The target is the gntR-type HTH domain of PdxR, a pyridoxine biosynthesis transcriptional regulator from Corynebacterium glutamicum.

Target sequence: TSIPTQLTEQIRRLVARGILTPGDPLPSSRSLSTQLGVSRGSVVTAYDQLAGEGYLSTARGSGTTINPD

Starting antibody Fv, with heavy (HC) and light (LC) chains each numbered sequentially: VH: EVQLVESGAEVVKPGASVKMSCKASGYTFTSYSMHWIKQTPGQGLEWIGAIDTGSGDTSYTQKFKVKATLTSDKSSSTAYMQLSSLTSEDSAVYFCARLEKSSNNPLDYWGQGTSVTVSS VL: DIVMTQSPASLTVSLGQRATISCRASKSLDFFGENLLHWYQQRPGQPPKLLIYLASNLESGVPARFNGSGSGTDFTLNIHPVEEEDAATYYCQHGLLYPYTFGSGTKLEIK

In silico complex, binder last:
């Protein structure tokens, strides 16, 4: 199981458990990749997957946040 | 009522393969991934790998990628691990343990272990 | 791979006293405010048993004399007061990303 898949699953679980709630900001992909010691590309892939699933939104200059619902 | 029942002890010759089983009951098999852990006598615990019991996806520690093969059978709620090309270094107790897929929970239930002895 | 360093390797504690076991991770185990660090107890001849999950949460059925604390890279398991049944080996384990790794274990003996 790839790092992007692991990250996607873990973040999805946090949303499901209410640890991450609508409107919560997420770290930038650079910040999270540094924190976890993984490639930035892995984090970007995970964030893109979660965005495609409707869990989060990313906007230039506004950062990444958890979507309503 | 959760049970993970592992197959019995194995005594095998170097170079052989062994396939052990971990039969689950008392819970929804596909709601948990199955993990395998090696314990050498008097030593610590080494994580071998995991299998997603729904999708069949596997992950392994690099050391075990060639040594171990993880499979599972949803219809019998059983996970399997095959170890190949056995050497004395493979003599150990092997545990299965479950991890809930919907949360970041730990390995919350463990089987009793399968003892493997590689005689030389 | 994340290296988990446990200390001490063994300790002997008098009945009723406090046992303190340390676990240090080679990188932070913090994931969005949760510390993905778990403690297991293994009594002789038995499989490991979950004791504490997410650094500080007691698993159901675990006595309150067990206490987990710490965050980031430094974690502690405390047992107070120590009882005869606590003679076991204790392991920490990170659940951050595969591969999972365990500490080398701490053997607790009661005198």
């Amino acid at each position: 199981t790839s790092i992007p898949t692991q990250l996607t699953e873990q973040i999805r679980r946090l949303v499901a458990r209410g640890i991450l709630t609508p409107g919560d900001p997420l770290p930038s992909s650079r910040s999270l990749s540094t924190q976890l010691g993984v490639s930035r590309g892995s984090v970007v892939t995970a964030y893109d997957q979660l965005a495609g699933e409707g869990y989060l939104s990313t906007a230039r200059g506004s950062g990444t946040t958890i979507n309503p619902d | 009522e959760v049970q993970l029942v592992e197959s019995g002890a194995e005594v095998v010759k170097p170079g052989a393969s062994v396939k052990m089983s971990c039969k689950a009951s008392g819970y929804t098999f596909t709601s948990y991934s199955m993990h395998w852990i090696k314990q050498t006598p008097g030593q610590g615990l080494e994580w071998i790998g995991a299998i997603d019991t729904g999708s069949g996806d596997t992950s392994y520690t690099q050391k075990f990628k060639v040594k171990a093969t993880l499979t599972s059978d949803k219809s019998s709620s059983t996970a399997y691990m095959q170890l190949s090309s056995l050497t004395s270094e493979d003599s150990a107790v092997y545990f299965c343990a479950r991890l809930e897929k919907s949360s970041n929970n730990p390995l919350d239930y463990w089987g009793q272990g399968t003892s493997v002895t590689v005689s030389s | 791979d994340i290296v988990m360093t446990q200390s001490p390797a063994s300790l002997t504690v008098s009945l009723g006293q406090r046992a303190t076991i340390s676990c240090r991770a080679s990188k932070s185990l913090d994931f969005f405010g949760e510390n993905l660090l778990h403690w297991y107890q293994q009594r002789p001849g038995q499989p490991p048993k979950l004791l504490i999950y997410l650094a500080s949460n007691l698993e159901s059925g675990v006595p309150a004399r067990f206490n987990g604390s710490g965050s980031g890279t430094d974690f502690t398991l405390n047992i107070h007061p120590v009882e005869e049944e606590d003679a076991a080996t204790y392991y920490c384990q990170h659940g951050l990303l595969y591969p999972y790794t365990f500490g080398s274990g701490t053997k607790l003996e009661i005198k």

Every structure and binding effect described here is computed, not measured.

## HC S59→Q/S103→D

In silico, the HC S59→Q/S103→D variant's affinity drops far below that of the starting design, our first template. HC S59, in CDR-H2, hydrogen bonds to both the backbone and side chain of target T1, while HC S103, in CDR-H3, only grazes target R13 and R17. The variant cannot be placed reliably on the target, so its contacts are unknown. Glutamine may be too long to reproduce serine's bonds, but either mutation could be responsible.

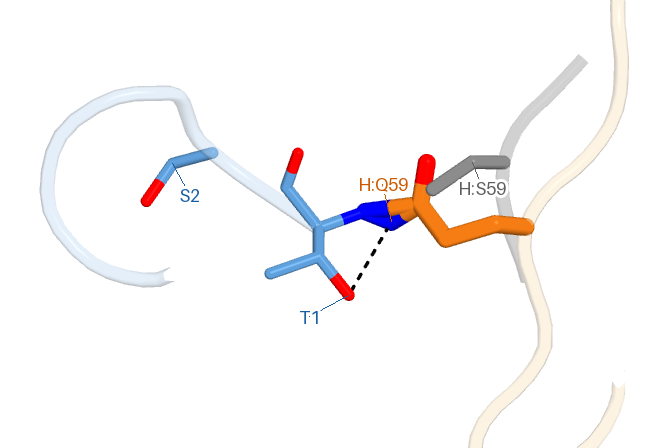
HC S59→Q beside target T1 and S2, with the old side chain in gray, the new one in orange and target residues in blue. Each close-up shows one of several predicted models, with close polar atoms joined by dashes; the text counts only contacts that most of the models share.

## HC K101→Y/LC Y98→L

Our model suggests that HC K101→Y/LC Y98→L hinders recognition of the target. HC 101 keeps its backbone hydrogen bond to target R13. LC 98, in CDR-L3, still rests against target Q6 and bonds to it through the backbone. These unchanged contacts don't explain the decline, and the template stays.

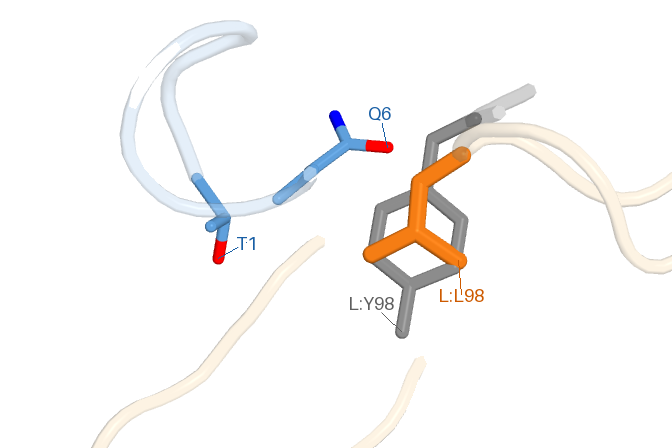
LC Y98→L with target T1 and Q6.

## HC T53→P

Predicted binding after HC T53→P is about the same. Neither threonine nor proline makes lasting contact with the target from this CDR-H2 position. The loop seems to tolerate proline's rigidity without profiting from it, so the mutation is not kept.

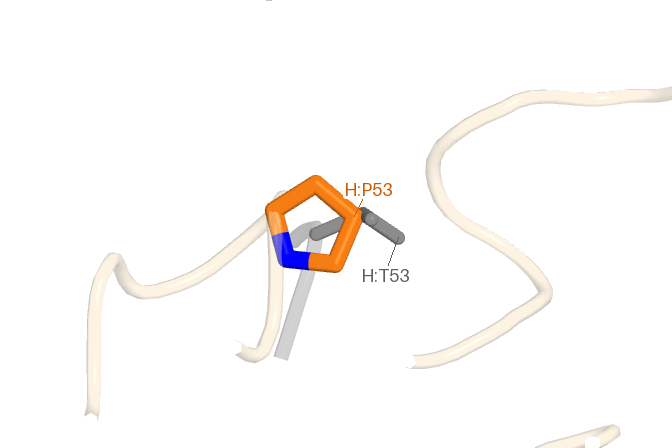
HC T53→P, with no target residue near enough to be drawn.

## HC S103→Y

With HC S103→Y in place, modelled binding rises. Where serine only skims target R13 and R17, tyrosine lies against target A16 and R17 and makes a backbone hydrogen bond to R17. A broad ring suits alanine's methyl group and the long flank of an arginine.

The neighborhood changes too: HC E100 and N104 gain backbone hydrogen bonds to target R13, and LC E34 now touches target L14. The ring probably helps seat CDR-H3 along this helix. This variant becomes the template.

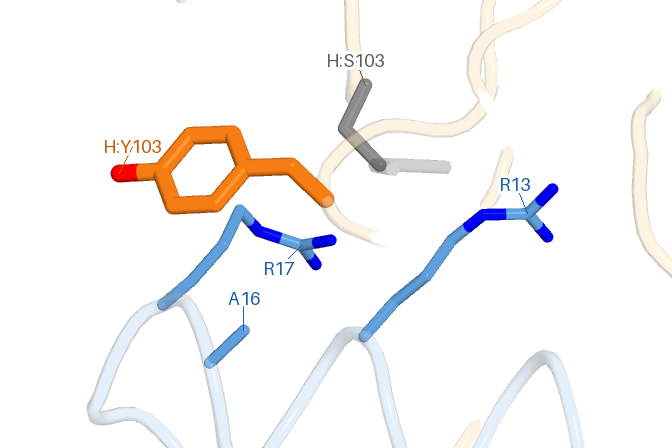
HC S103→Y with target R13, A16 and R17.

## LC L96→M

The LC L96→M variant's affinity probably sinks far below the template's. The CDR-L3 leucine makes a backbone hydrogen bond to target Q10 and nestles against target L36. Methionine keeps the bond but loses the nonpolar contact. Both side chains are hydrophobic, so the difference is likely shape: leucine's forked tip fits where a flexible, unbranched chain does not.

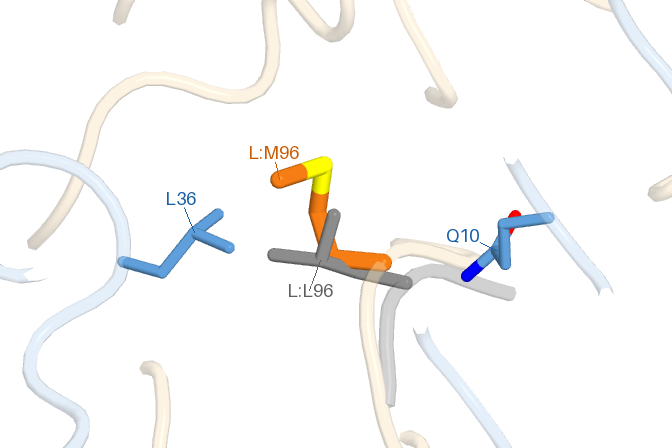
LC L96→M with target Q10 and L36.

## HC G54→S/Y103→S

So here's the deal with the HC G54→S/Y103→S variant: it is predicted to bind the target worse. HC 54 has no lasting target contact as either residue. Serine at HC 103 still touches target R17, but gives up the backbone bond to it and the contact with target A16. HC E100 also loses its bond to target R13, and HC D57 lets go of target T1.

This largely undoes what tyrosine brought, though G54→S may contribute. The template keeps HC Y103.

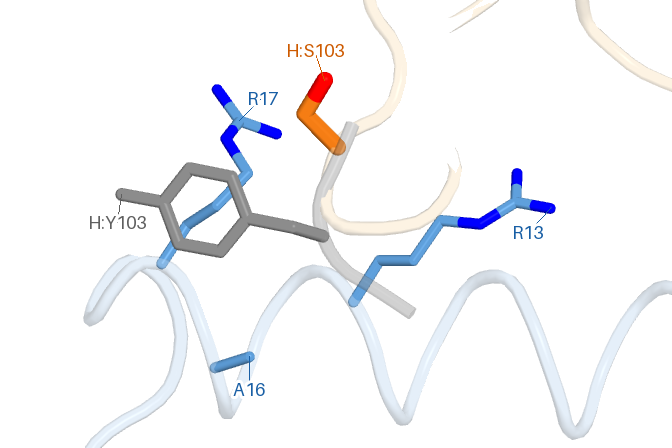
HC Y103→S with target R13, A16 and R17.

## HC S59→L/Y103→E

The computed affinity of the HC S59→L/Y103→E variant declines steeply, and no dependable binding geometry emerges. Leucine has no hydroxyl to offer target T1, and glutamate lacks the ring that covers target A16 and R17. As in the first variant, an acid near the target's arginines fails to rescue a design missing HC S59, and the two effects cannot be separated.

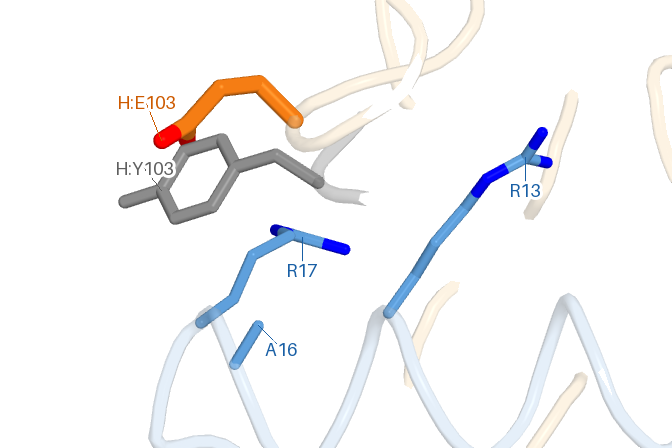
HC Y103→E with target R13, A16 and R17.

## HC K101→T/LC F32→I

Our model suggests that HC K101→T/LC F32→I enhances recognition of the target. HC T101 retains the backbone bond to target R13. LC I32, in CDR-L1, meets the same hydrophobic patch as phenylalanine did: target I11, L14, L20, L26, P27 and L32.

The contacts alone don't account for the gain. Removing lysine may ease repulsion near target R13, although the earlier K101→Y variant also removed it and fared worse with a different partner mutation. Isoleucine might instead fit the patch more comfortably. Neither mutation can claim the credit alone, and both enter the template.

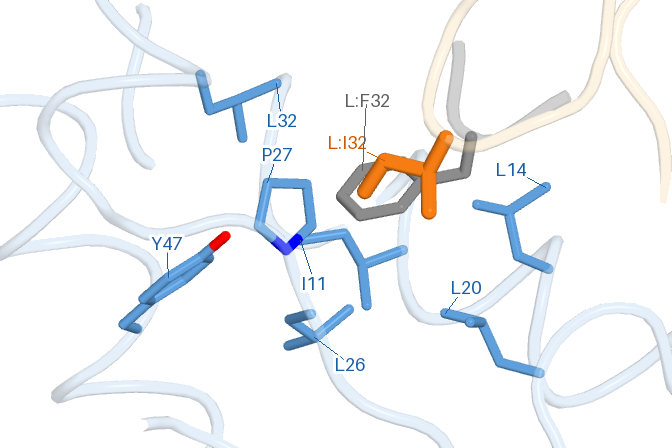
LC F32→I with target I11, L14, L20, L26, P27, L32 and Y47.

## LC L96→V/L97→T

Binding after LC L96→V/L97→T is expected to be weaker. LC V96 holds the backbone bond to target Q10 but, like methionine, loses touch with target L36. LC 97 trades leucine's contact with target Q6 for threonine's with target I3. LC K27 also drops its hydrogen bond to the backbone of target L36. Valine may simply be too short, though the threonine could share the blame.

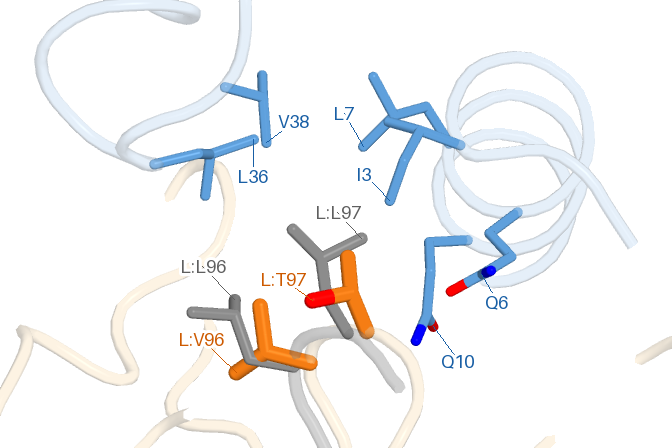
LC L96→V/L97→T with target I3, Q6, L7, Q10, L36 and V38.

## HC E100→R/S102→W

With HC E100→R/S102→W in place, predicted binding falls sharply. In the template, HC E100 makes a backbone bond to target R13, and HC S102 brushes target R12, R13 and A16. The variant's position on the target is too uncertain to read. Reversing a charge beside arginines could cause repulsion, and tryptophan may be too bulky for serine's spot.

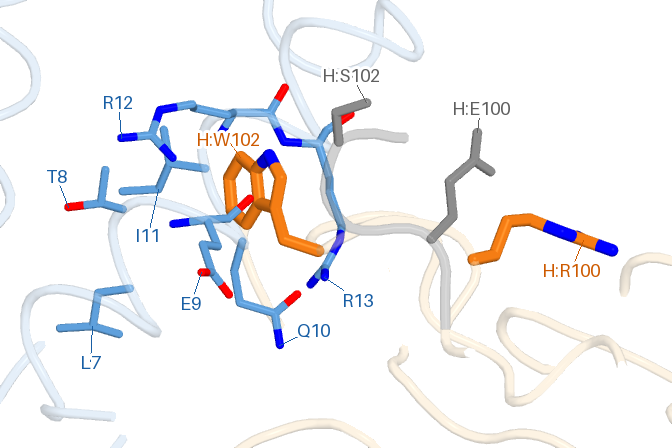
HC E100→R/S102→W laid onto the template's pose, with target L7, T8, E9, Q10, I11, R12 and R13.

## HC N104→D/LC Y98→S

The HC N104→D/LC Y98→S variant's affinity likely ends up far below the template's. HC 104 loses its backbone bond to target R13, and the aspartate sits only at the fringe of target Q10 and R17. LC S98 keeps the backbone bond to target Q6 and swaps the ring's contact for a side-chain hydrogen bond.

In CDR-H2, HC D57 releases target T1 and HC S59 loses its bond to the T1 backbone. This variant alone cannot tell us which mutation matters more.

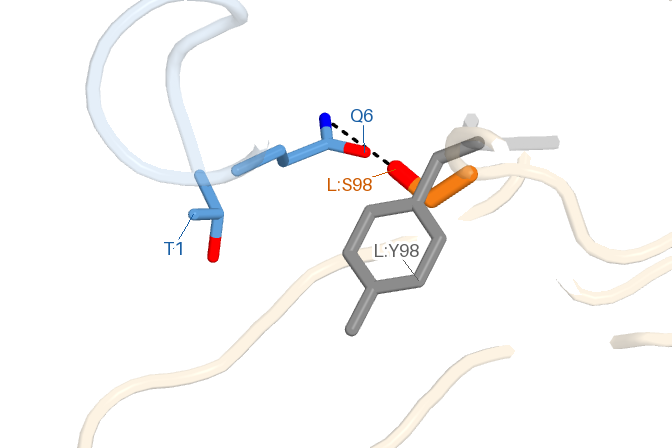
LC Y98→S with target T1 and Q6.

## LC E34→L/Y98→W

As for the LC E34→L/Y98→W variant, the model has it binding much worse, with no trustworthy arrangement of the complex. LC E34, in CDR-L1, forms a salt bridge with target R17 and leans on target L14 and I19. Leucine could supply nonpolar contact but not the charge. Tryptophan at LC 98 remains aromatic, yet may be too large beside target Q6. Either could account for the loss.

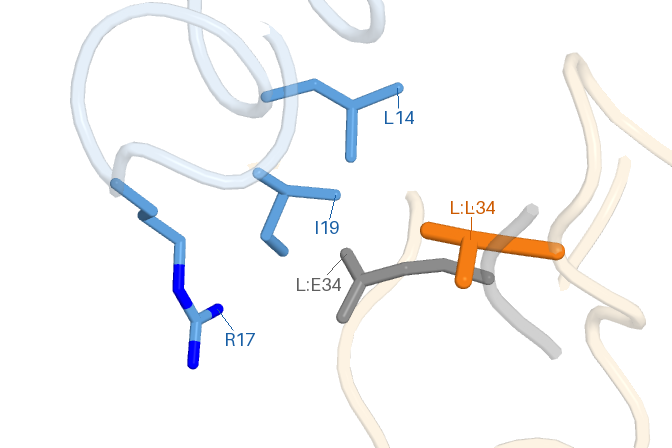
LC E34→L with target L14, R17 and I19.

## HC S102→R

In silico, the HC S102→R variant's affinity is far lower than the template's. Arginine, like serine, makes only glancing contact with target R12, R13 and A16. The damage shows up in its neighbors: HC E100 loses its bond to target R13, and HC Y103 loses both its backbone bond and its side-chain contact with target R17. A long, positive side chain facing arginines plausibly pushes the loop out of place.

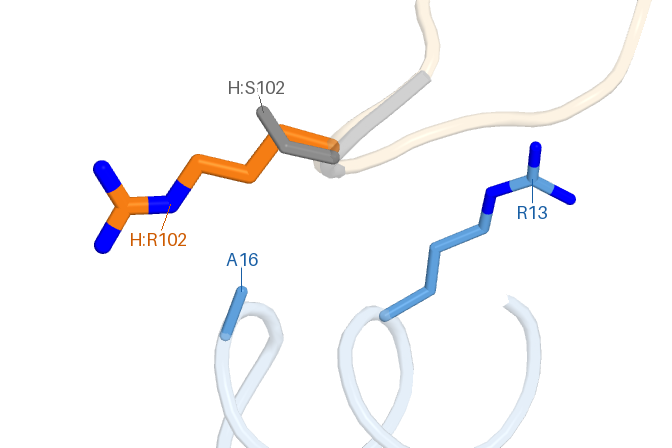
HC S102→R with target R13 and A16.

## LC L36→G/L96→I

Our model suggests that LC L36→G/L96→I severely hinders recognition. LC L36 only just reaches target Q10, and glycine makes no lasting contact. LC I96 keeps its backbone bond to Q10 but misses target L36, as methionine and valine do. LC F31 picks up target L32, but HC E100 loses its bond to target R13, and the HC Y103 ring slips off target A16 and R17.

Even leucine's isomer seems a poor substitute at LC 96, though the glycine may also loosen the surrounding loops.

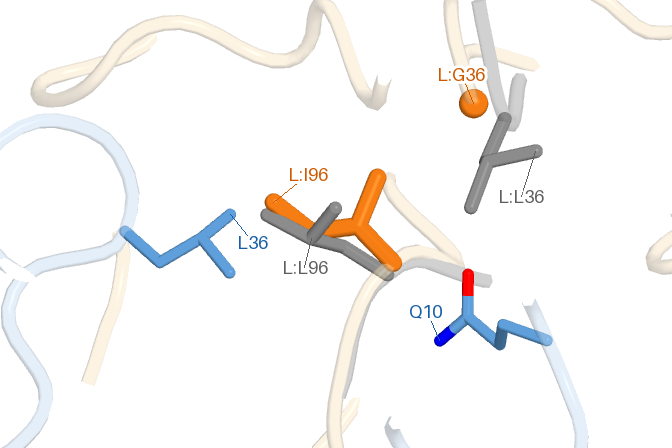
LC L36→G/L96→I with target Q10 and L36.

## LC Y98→S

Modelled binding after LC Y98→S is much weaker. Serine again exchanges the ring's contact with target Q6 for a hydrogen bond. HC D57 again releases target T1, and HC S59 loses its bond to the T1 backbone. This mutation is therefore enough to cause those losses without HC N104→D. The tyrosine probably both covers Q6 and supports the heavy chain's hold on T1.

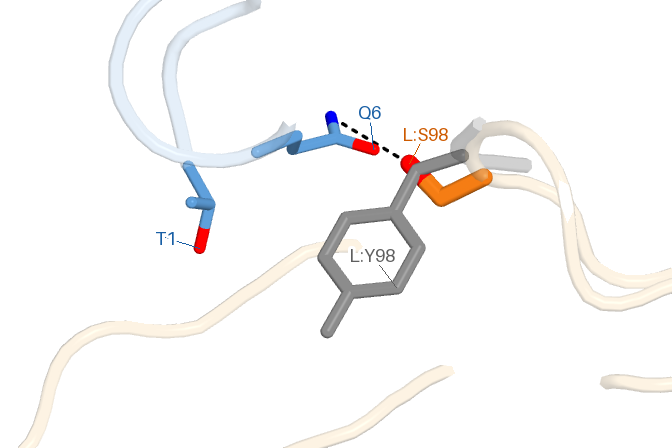
LC Y98→S on its own, with target T1 and Q6.

## What the predictions favor

The best design carries HC K101→T/S103→Y and LC F32→I. Its modelled interface is confident, and it is predicted to bind far better than the starting design.

Final sequence: VH: EVQLVESGAEVVKPGASVKMSCKASGYTFTSYSMHWIKQTPGQGLEWIGAIDTGSGDTSYTQKFKVKATLTSDKSSSTAYMQLSSLTSEDSAVYFCARLETSYNNPLDYWGQGTSVTVSS VL: DIVMTQSPASLTVSLGQRATISCRASKSLDFIGENLLHWYQQRPGQPPKLLIYLASNLESGVPARFNGSGSGTDFTLNIHPVEEEDAATYYCQHGLLYPYTFGSGTKLEIK

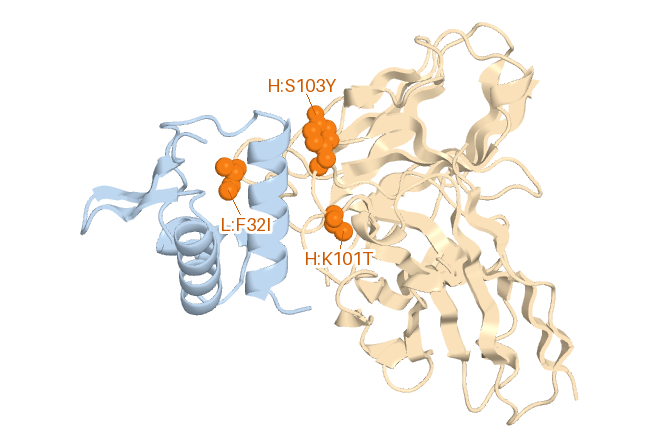
The final complex, with the target in pale blue, the antibody in pale orange and side chains that differ from the start as orange spheres.

The predictions favor nonpolar side chains at LC F31 and I32 to cover the patch around target I11 and L14, with LC E34 pairing with target R17. Shape appears to matter in CDR-L3. Only leucine, among the residues tried at LC 96, reaches target L36, and every variant replacing LC Y98 beside target Q6 fares worse.

On the heavy chain, they favor tyrosine at HC 103 against target A16 and R17, backbone bonds from HC E100, T101 and N104 to target R13, and polar HC D57 and S59 at target T1.

The clearest things to avoid are arginine at HC 102, methionine at LC 96 and serine at LC 98. Adding acids to CDR-H3 or replacing HC S59 also looks unpromising, though those mutations were only tested in pairs.